The binder covers a largely helical patch on its target, a bacteriophage T5 Orf172 DNA-binding domain-containing protein from Enterobacterales. Phenylalanines give this surface a hydrophobic centre, bordered by glutamates, a lysine and several uncharged polar side chains.

Target sequence: MAHRFINKAEGGWIYVLMSGTDIYRYKVGKTINHPVERFLQLRTGDPTLALQVAYFVPVLVGFKLRSLENAIHHQLAAAVGRISCYDDTISEWFHGDARNAWLEMDMMFEEFNLTVTDYYQPNQNKIVRFWGADLEAEYPLRFEFINRDNGEIDF

The starting design is a helical minibinder of 78 residues: SKEGEKLIKEILESLEKYGISRKVSRAAKRIINAYRSGDLDFFADALKVLEENAKKEPGLKVVVELLKELYKVLKAMN

Structure prediction before any mutation:
Amino acid sequence: MAHRFINKAEGGWIYVLMSGTDIYRYKVGKTINHPVERFLQLRTGDPTLALQVAYFVPVLVGFKLRSLENAIHHQLAAAVGRISCYDDTISEWFHGDARNAWLEMDMMFEEFNLTVTDYYQPNQNKIVRFWGADLEAEYPLRFEFINRDNGEIDF
Amino acid sequence: SKEGEKLIKEILESLEKYGISRKVSRAAKRIINAYRSGDLDFFADALKVLEENAKKEPGLKVVVELLKELYKVLKAMN
Repeated sequence: MAHRFINKAEGGWIYVLMSGTDIYRYKVGKTINHPVERFLQLRTGDPTLALQVAYFVPVLVGFKLRSLENAIHHQLAAAVGRISCYDDTISEWFHGDARNAWLEMDMMFEEFNLTVTDYYQPNQNKIVRFWGADLEAEYPLRFEFINRDNGEIDF
Repeated sequence: SKEGEKLIKEILESLEKYGISRKVSRAAKRIINAYRSGDLDFFADALKVLEENAKKEPGLKVVVELLKELYKVLKAMN
């Protein structure tokens, strides 16, 4: 389903990135912008980065995006292990297959009765899953008129 | 805090004692993690979900009351 007219005020995204040259690690992040735009900004550090999946989280879901991302990070750290930076600070990168990330995310959403759908509808209270290849294939078609009313979104 | 950790122990014991489903037990443990990370907003949002679940699962009301006490401890630490 096309995501090309999603208003930024309606919600935000949680996404999974994988590296083409390092298939046993992945990153889980969030953005209020289009997830393809976000990963292209990150690609300067690793040109093989690819978007695996992105979940659009409408404001109507009732969980703050930042808090939901943090809960996912804690779960992944416990399940598969979080990668530490050289200075022992923690990163947003995790060990293993990127598939672990979206399987853990689906389970967490189910645990809190957060419905996941593959079909975007404006102003719904369901999380919408978009596979990265589909988002990337449609990205050049996103340069259209955008509603500039940002509303109050807690990120 | 000593009070928070005592409540966590009681919550974990109650999950086992009242035969709370595996799914709901995992959700309760995520709320405990929100306490440990200081995430007031996630705690509150997730607790509302467990309150709704308590309408359908016997024994969960005891766990929810303990989680409410843990939330008070979390708020006091802010």

All structures and binding effects here are computed rather than measured, so they may be mistaken. Each design is built from and compared with the reference, the best design so far, which at first is the starting design.

## Design 1

Q: What verdict would you give D to E at position 45 for binding the target?

A: Favourable; predicted binding goes up. In binder helix 3, D45 rests against target F63. E45 keeps that contact, also lies against target K64, and hydrogen bonds to the K64 backbone and to S67. The charge is unchanged, so the likely benefit is the extra methylene, which lets the carboxylate reach these partners. This design becomes the reference.

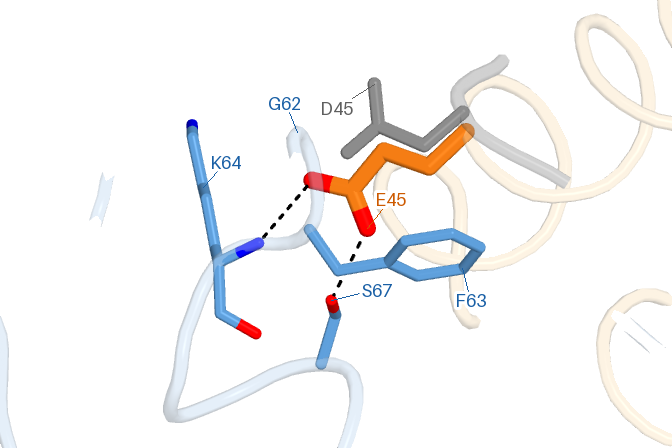
D to E at position 45, with the old side chain gray, the new one orange, and target G62, F63, K64 and S67 blue. Only one of the repeated predictions is pictured each time, with dashes for its possible hydrogen bonds; some don't hold up in repeat predictions, and the text doesn't count them.

## Design 2

Q: Is the joint effect of R to V at position 30, D to N at position 39 and G to F at position 59 on affinity enhancing, neutral or detrimental?

A: Strongly detrimental, as predicted. Binder R30, in helix 2, forms salt bridges with target E104 and E111 and leans on M108 and F112. The binder's loop residue D39 grazes target S67 and N70, while G59 in helix 4 has no stable contact. The mutant cannot be reliably placed on the target, and the blame cannot be divided among its mutations.

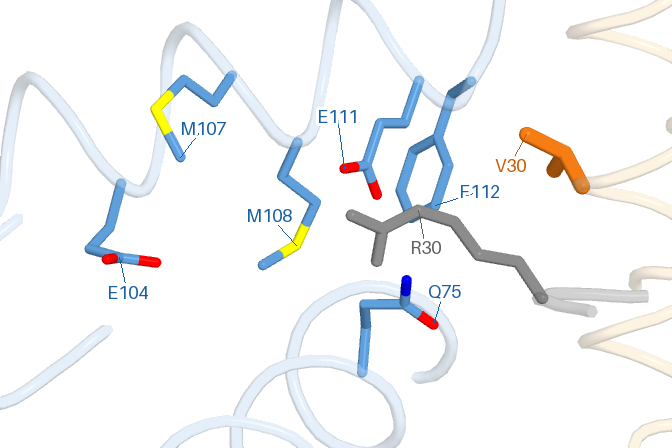
R to V at position 30, with target E104, M108, E111 and F112.

## Design 3

Q: Would R to Q at position 30 make the binder better?

A: Probably not; it looks far worse, and no dependable bound structure emerges. Glutamine is polar but shorter than arginine and uncharged. It presumably gives up the salt bridges to target E104 and E111 without offering M108 and F112 much hydrophobic surface in return.

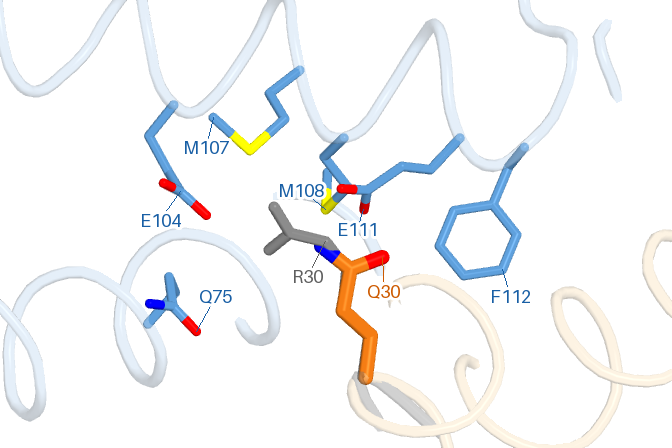
R to Q at position 30, overlaid on the reference pose beside target E104, E111 and F112.

## Design 4

Q: What verdict would you give R to I at position 30?

A: Favourable; predicted binding rises sharply. I30 gives up arginine's salt bridges and sits against target Q75 and F112. Binder R26 takes over the bridge to target E104 and meets M107, and binder N33 gains a hydrogen bond to target Q75. Hydrogen bonds are lost from binder K23 to target N113 and the E110 backbone, and from binder E45 to the target K64 backbone.

A well-fitting hydrophobic side chain beside F112, with a neighbour handling the charge, apparently outweighs those losses. The reference now carries I30 and E45.

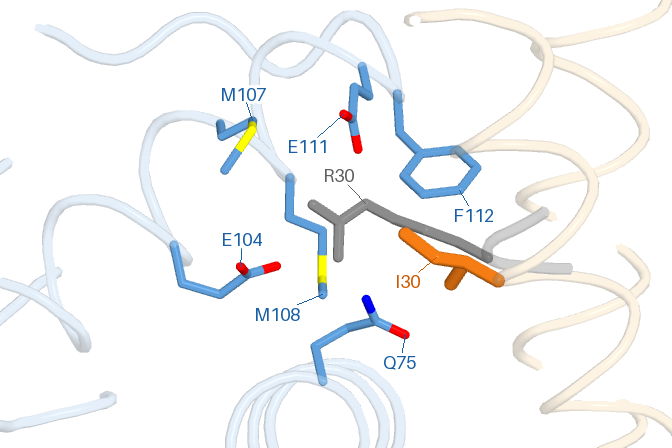
R to I at position 30, with target Q75, E104, M107 and F112.

## Design 5

Q: How would you classify A to V at position 27, N to K at position 53 and L to F at position 67 together: enhancing, neutral or detrimental?

A: Detrimental to predicted affinity, by a wide margin. In helix 2, V27 keeps alanine's contact with target F112 and adds E111. In helix 3, K53 keeps the hydrogen bond to target N113 and adds one to the E111 backbone. Binder position 67, in helix 4, stays off the interface.

Binder I30 also gains target A71, but binder K23 stops resting on target E110 and E111, and binder R26 loses its bridge to target E104. The added bulk may shift helix 2, though no mutation is isolated. New contacts need not mean a better design.

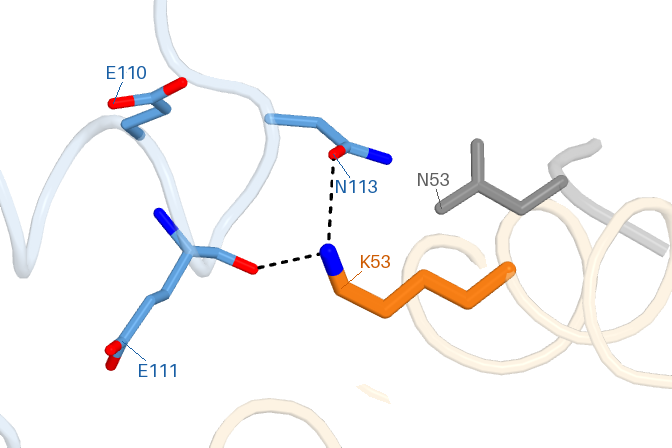
N to K at position 53, with target E110, E111 and N113.

## Design 6

Q: Would I to T at position 30, F to V at position 42 and L to E at position 50 improve the binder?

A: Probably not; it looks much worse and has no trustworthy placement. In the reference, binder I30 meets target Q75 and F112, binder F42 in helix 3 spans target F63, S67, A71 and F112, and binder L50 just brushes F112. Each mutation removes hydrophobic surface near that ring, so any could contribute.

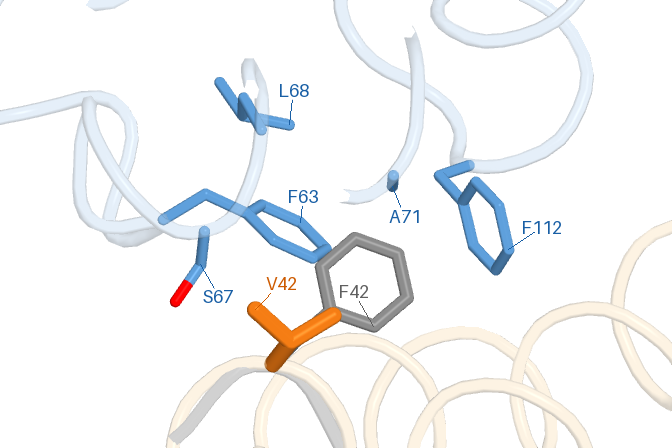
F to V at position 42, overlaid on the reference pose beside target F63, S67, A71 and F112.

## Design 7

Q: What is your verdict on I to T at position 30 alone?

A: Unfavourable; predicted binding drops steeply, leaving the complex uncertain. Threonine branches at the same carbon as isoleucine, but it is smaller and bears a hydroxyl, probably a poor match for target F112. This mutation does great harm even without its partners from design 6.

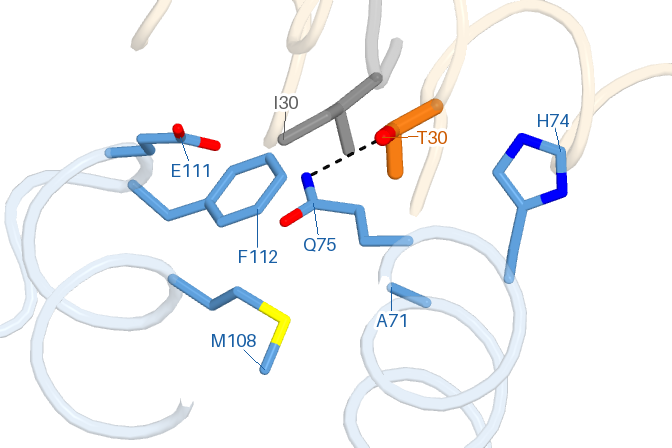
I to T at position 30, with target Q75, M108 and F112.

## Design 8

Q: Are R to E at position 22, A to V at position 27 and I to V at position 30 together enhancing, neutral or detrimental?

A: Highly detrimental in the prediction, which settles on no clear binding mode. All lie in helix 2, where R22 has no lasting target contact, while A27 and I30 both touch target F112. Enlarging one and shrinking the other may spoil the fit around that ring, though the charge reversal could also matter.

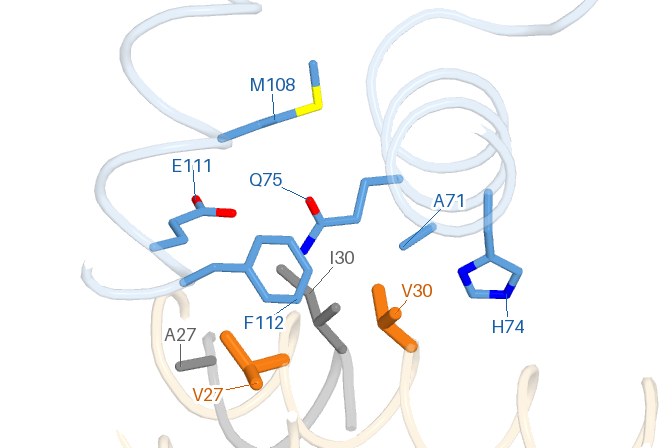
I to V at position 30 and A to V at position 27, with target Q75, E111 and F112.

## Design 9

Q: Would I to L at position 30 make the binder better?

A: Probably not; it looks far worse, with no reliable bound arrangement. Leucine matches isoleucine in size and is similarly hydrophobic, but branches one carbon further from the backbone. The fit against target Q75 and F112 therefore seems to depend on shape as well as hydrophobicity.

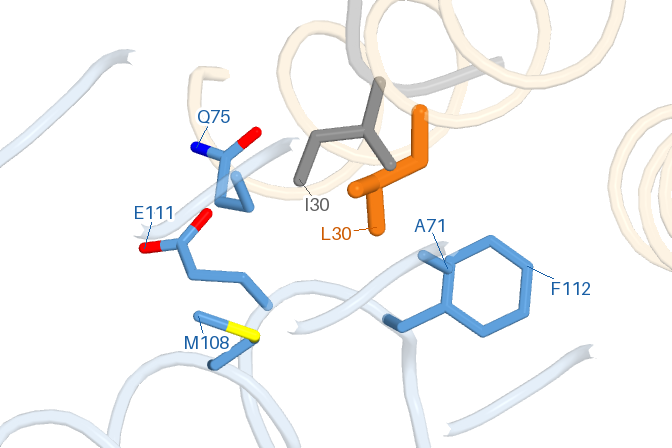
I to L at position 30, with target A71, Q75 and F112.

## Design 10

Q: What verdict would you give V to L at position 49?

A: Unfavourable; expected binding falls a long way. V49, in helix 3, nestles against target F112 and N113, whereas the leucine variant finds no convincing position on the target. The space may be too shallow for a longer side chain.

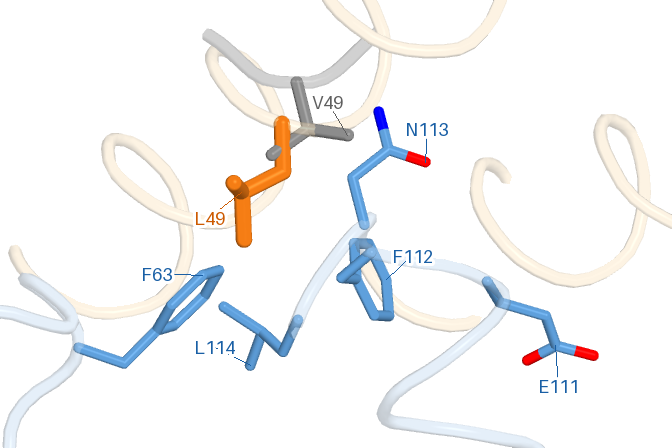
V to L at position 49, overlaid on the reference pose beside target F63, F112 and N113.

## Design 11

Q: Enhancing, neutral or detrimental: which describes K to Q at position 23, N to R at position 33 and F to V at position 42 combined?

A: Detrimental, with a large predicted loss and no dependable complex. The mutations put at risk binder K23's salt bridge to target E110, binder N33's hydrogen bonds to target H74 and Q75, and binder F42's aromatic packing. V42 also appears in design 6, which makes it a suspect, but neither design isolates it.

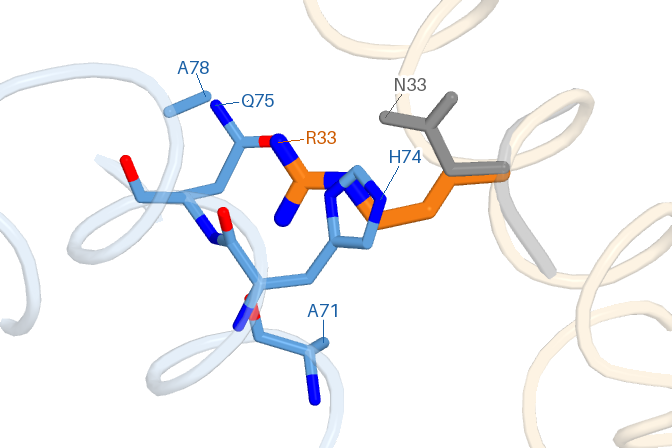
N to R at position 33, overlaid on the reference pose beside target A71, H74, Q75 and A78.

## Design 12

Q: Would K to R at position 23, R to Y at position 26 and L to M at position 50 improve the binder?

A: Probably not; it looks much worse, and its placement is unclear. Binder K23 pairs with target E110, and binder L50 skims target F112; their replacements keep similar chemistry. Tyrosine, however, cannot reproduce the salt bridges from R26 in helix 2 to target E104 and E111. That is a plausible cause, though unproven here.

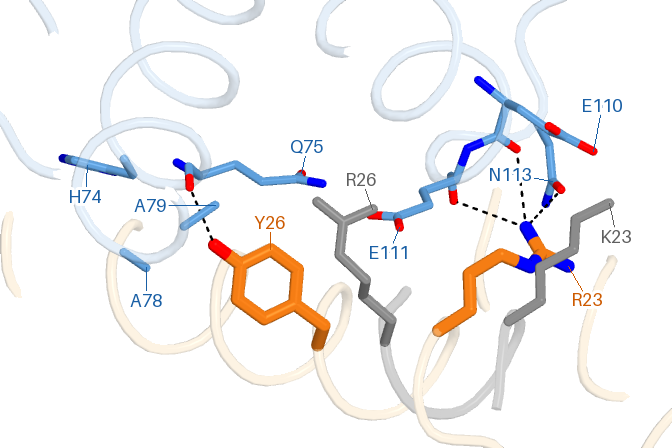
R to Y at position 26 and K to R at position 23, with target H74, Q75, E110 and E111.

## Design 13

Q: How would you judge I to V at position 30 alone for binding?

A: Unfavourable; computed binding goes far down, and no bound structure is well supported. Valine keeps isoleucine's branching but is a carbon shorter. That tip may be what lets I30 fill the space against target Q75 and F112.

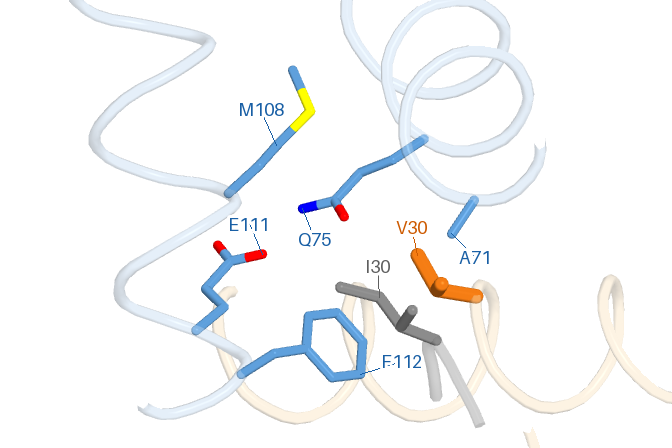
I to V at position 30, with target Q75, M108 and F112.

## Design 14

Q: Is V to M at position 49 enhancing, neutral or detrimental for affinity?

A: Severely detrimental, the prediction suggests. Valine's contacts with target F112 and N113 give way to an uncertain complex. Methionine is flexible, yet fares poorly just as leucine does, supporting the idea that this site needs a compact side chain.

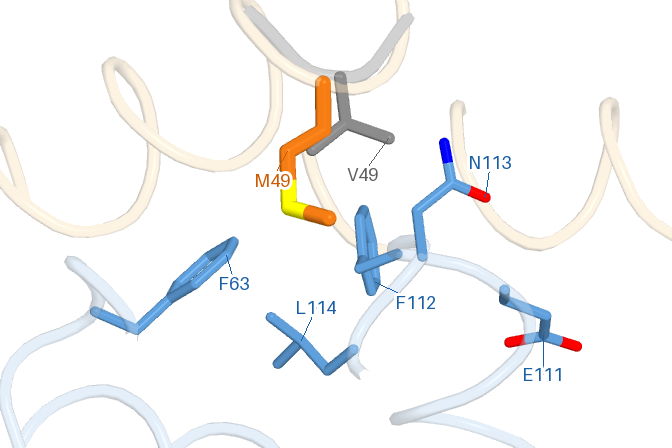
V to M at position 49, overlaid on the reference pose beside target F63, F112 and N113.

## Design 15

Q: Would R to D at position 26 make the binder better?

A: Probably not; it looks far worse and cannot be positioned with confidence. Binder R26 bridges target E104 and E111 and lies along M107. Aspartate puts a short, negative side chain near those glutamates, likely turning attraction into repulsion.

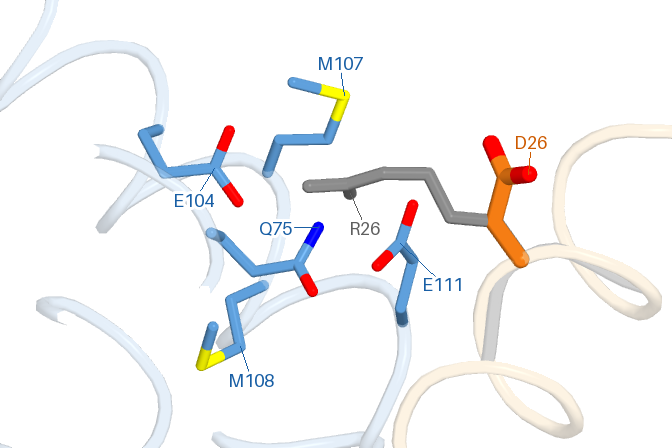
R to D at position 26, overlaid on the reference pose beside target E104, M107 and E111.

## Design 16

Q: What verdict would you give K to S at position 23, L to K at position 40 and A to G at position 46?

A: Favourable; predicted binding goes up. Binder S23 loses lysine's salt bridge to target E110 and only grazes E111. In helix 3, position 40 makes no stable target contact either way, and G46 merely brushes target F63 and F112, against which alanine sits firmly.

The contacts do not explain the gain, and no single mutation can take the credit. S23, K40 and G46 join I30 and E45 in the reference.

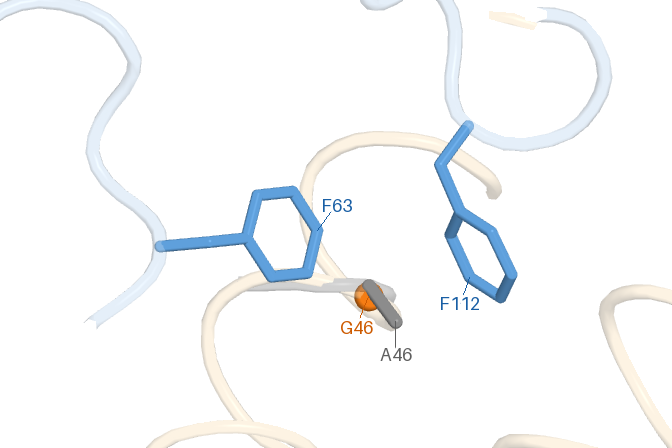
A to G at position 46, with target F63 and F112.

## Design 17

Q: How would you classify D to N at position 41: enhancing, neutral or detrimental?

A: Detrimental; modelled affinity falls greatly, with no secure placement. D41, in helix 3, lies against target K64 and forms a salt bridge with it. Asparagine has nearly the same shape but is neutral, so the charge is probably what matters.

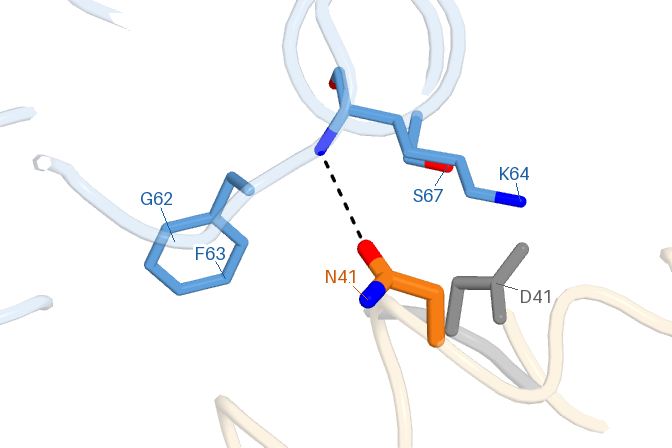
D to N at position 41, with target F63, K64 and S67.

## Design 18

Q: Would R to K at position 26 improve the binder?

A: Probably not; it looks much worse and yields no reliable complex. Lysine keeps the positive charge but lacks arginine's broad guanidinium group, which may be needed to engage target E104 and E111 at once. Charge alone seems insufficient here.

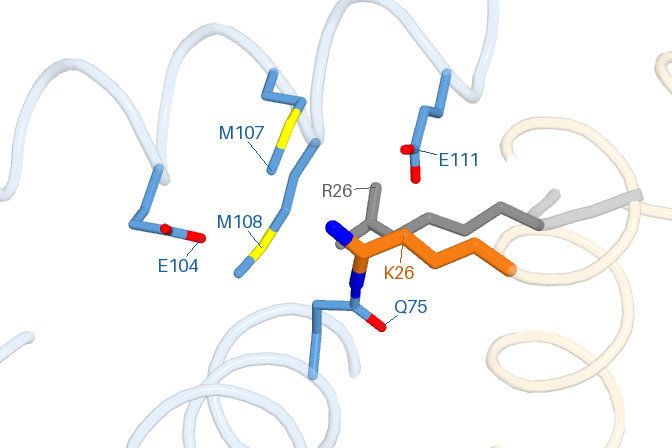
R to K at position 26, with target E104, M107 and E111.

## Design 19

Q: What is your verdict on I to L at position 30, G to K at position 59 and V to I at position 73?

A: Unfavourable; predicted binding falls sharply. Binder L30 keeps target Q75 and F112 but trades M108 for A71 and H74. Binder R26 loses target E104 and M107, and binder I31 loses target F112. Positions 59 and 73, in helix 4, remain off the interface. Leucine may displace helix 2, which would fit its poor showing alone in design 9.

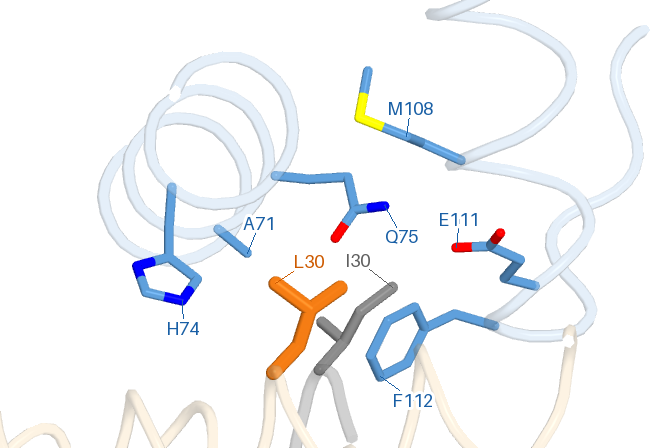
I to L at position 30, with target A71, H74, Q75, M108 and F112.

## What this target wants

The best is design 16, predicted to bind far better than the start. It carries K to S at position 23, R to I at position 30, L to K at position 40, D to E at position 45 and A to G at position 46.

Its sequence: SKEGEKLIKEILESLEKYGISRSVSRAAKIIINAYRSGDKDFFAEGLKVLEENAKKEPGLKVVVELLKELYKVLKAMN

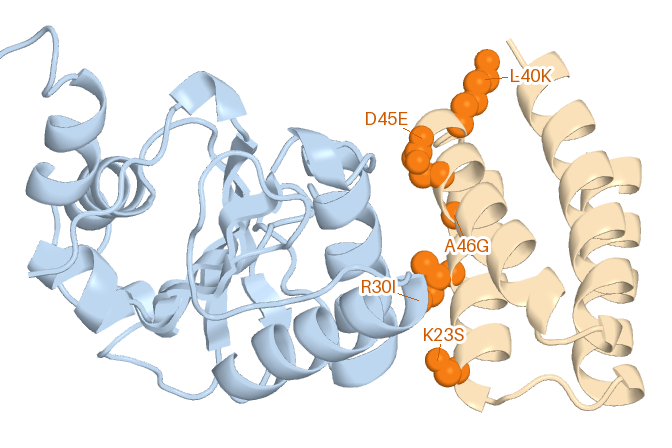
The whole final complex, with the target pale blue, the binder pale orange and side chains that differ from the start as orange spheres.

The predictions favour a closely fitted hydrophobic centre, with binder A27, I30, I31, F42 and V49 around target F112, and F42 and V49 also covering target F63. Isoleucine is the best residue tried at position 30, and compact valine at position 49. An aromatic ring at position 42 looks worth keeping, although it is only changed alongside other positions.

At the rim, they favour binder R26 for target E104 and E111, negative D41 for target K64, and the longer acid E45 beside target F63. The best design also keeps hydrogen bonds from small polar residues: binder N33 to target H74 and Q75, D39 to target S67, and N53 to target N113.

They argue against Q, T, V or L at position 30, longer side chains at position 49, removing the charge at position 41, and replacing R26, even with lysine. On this surface, a chemically conservative swap can carry a large predicted cost.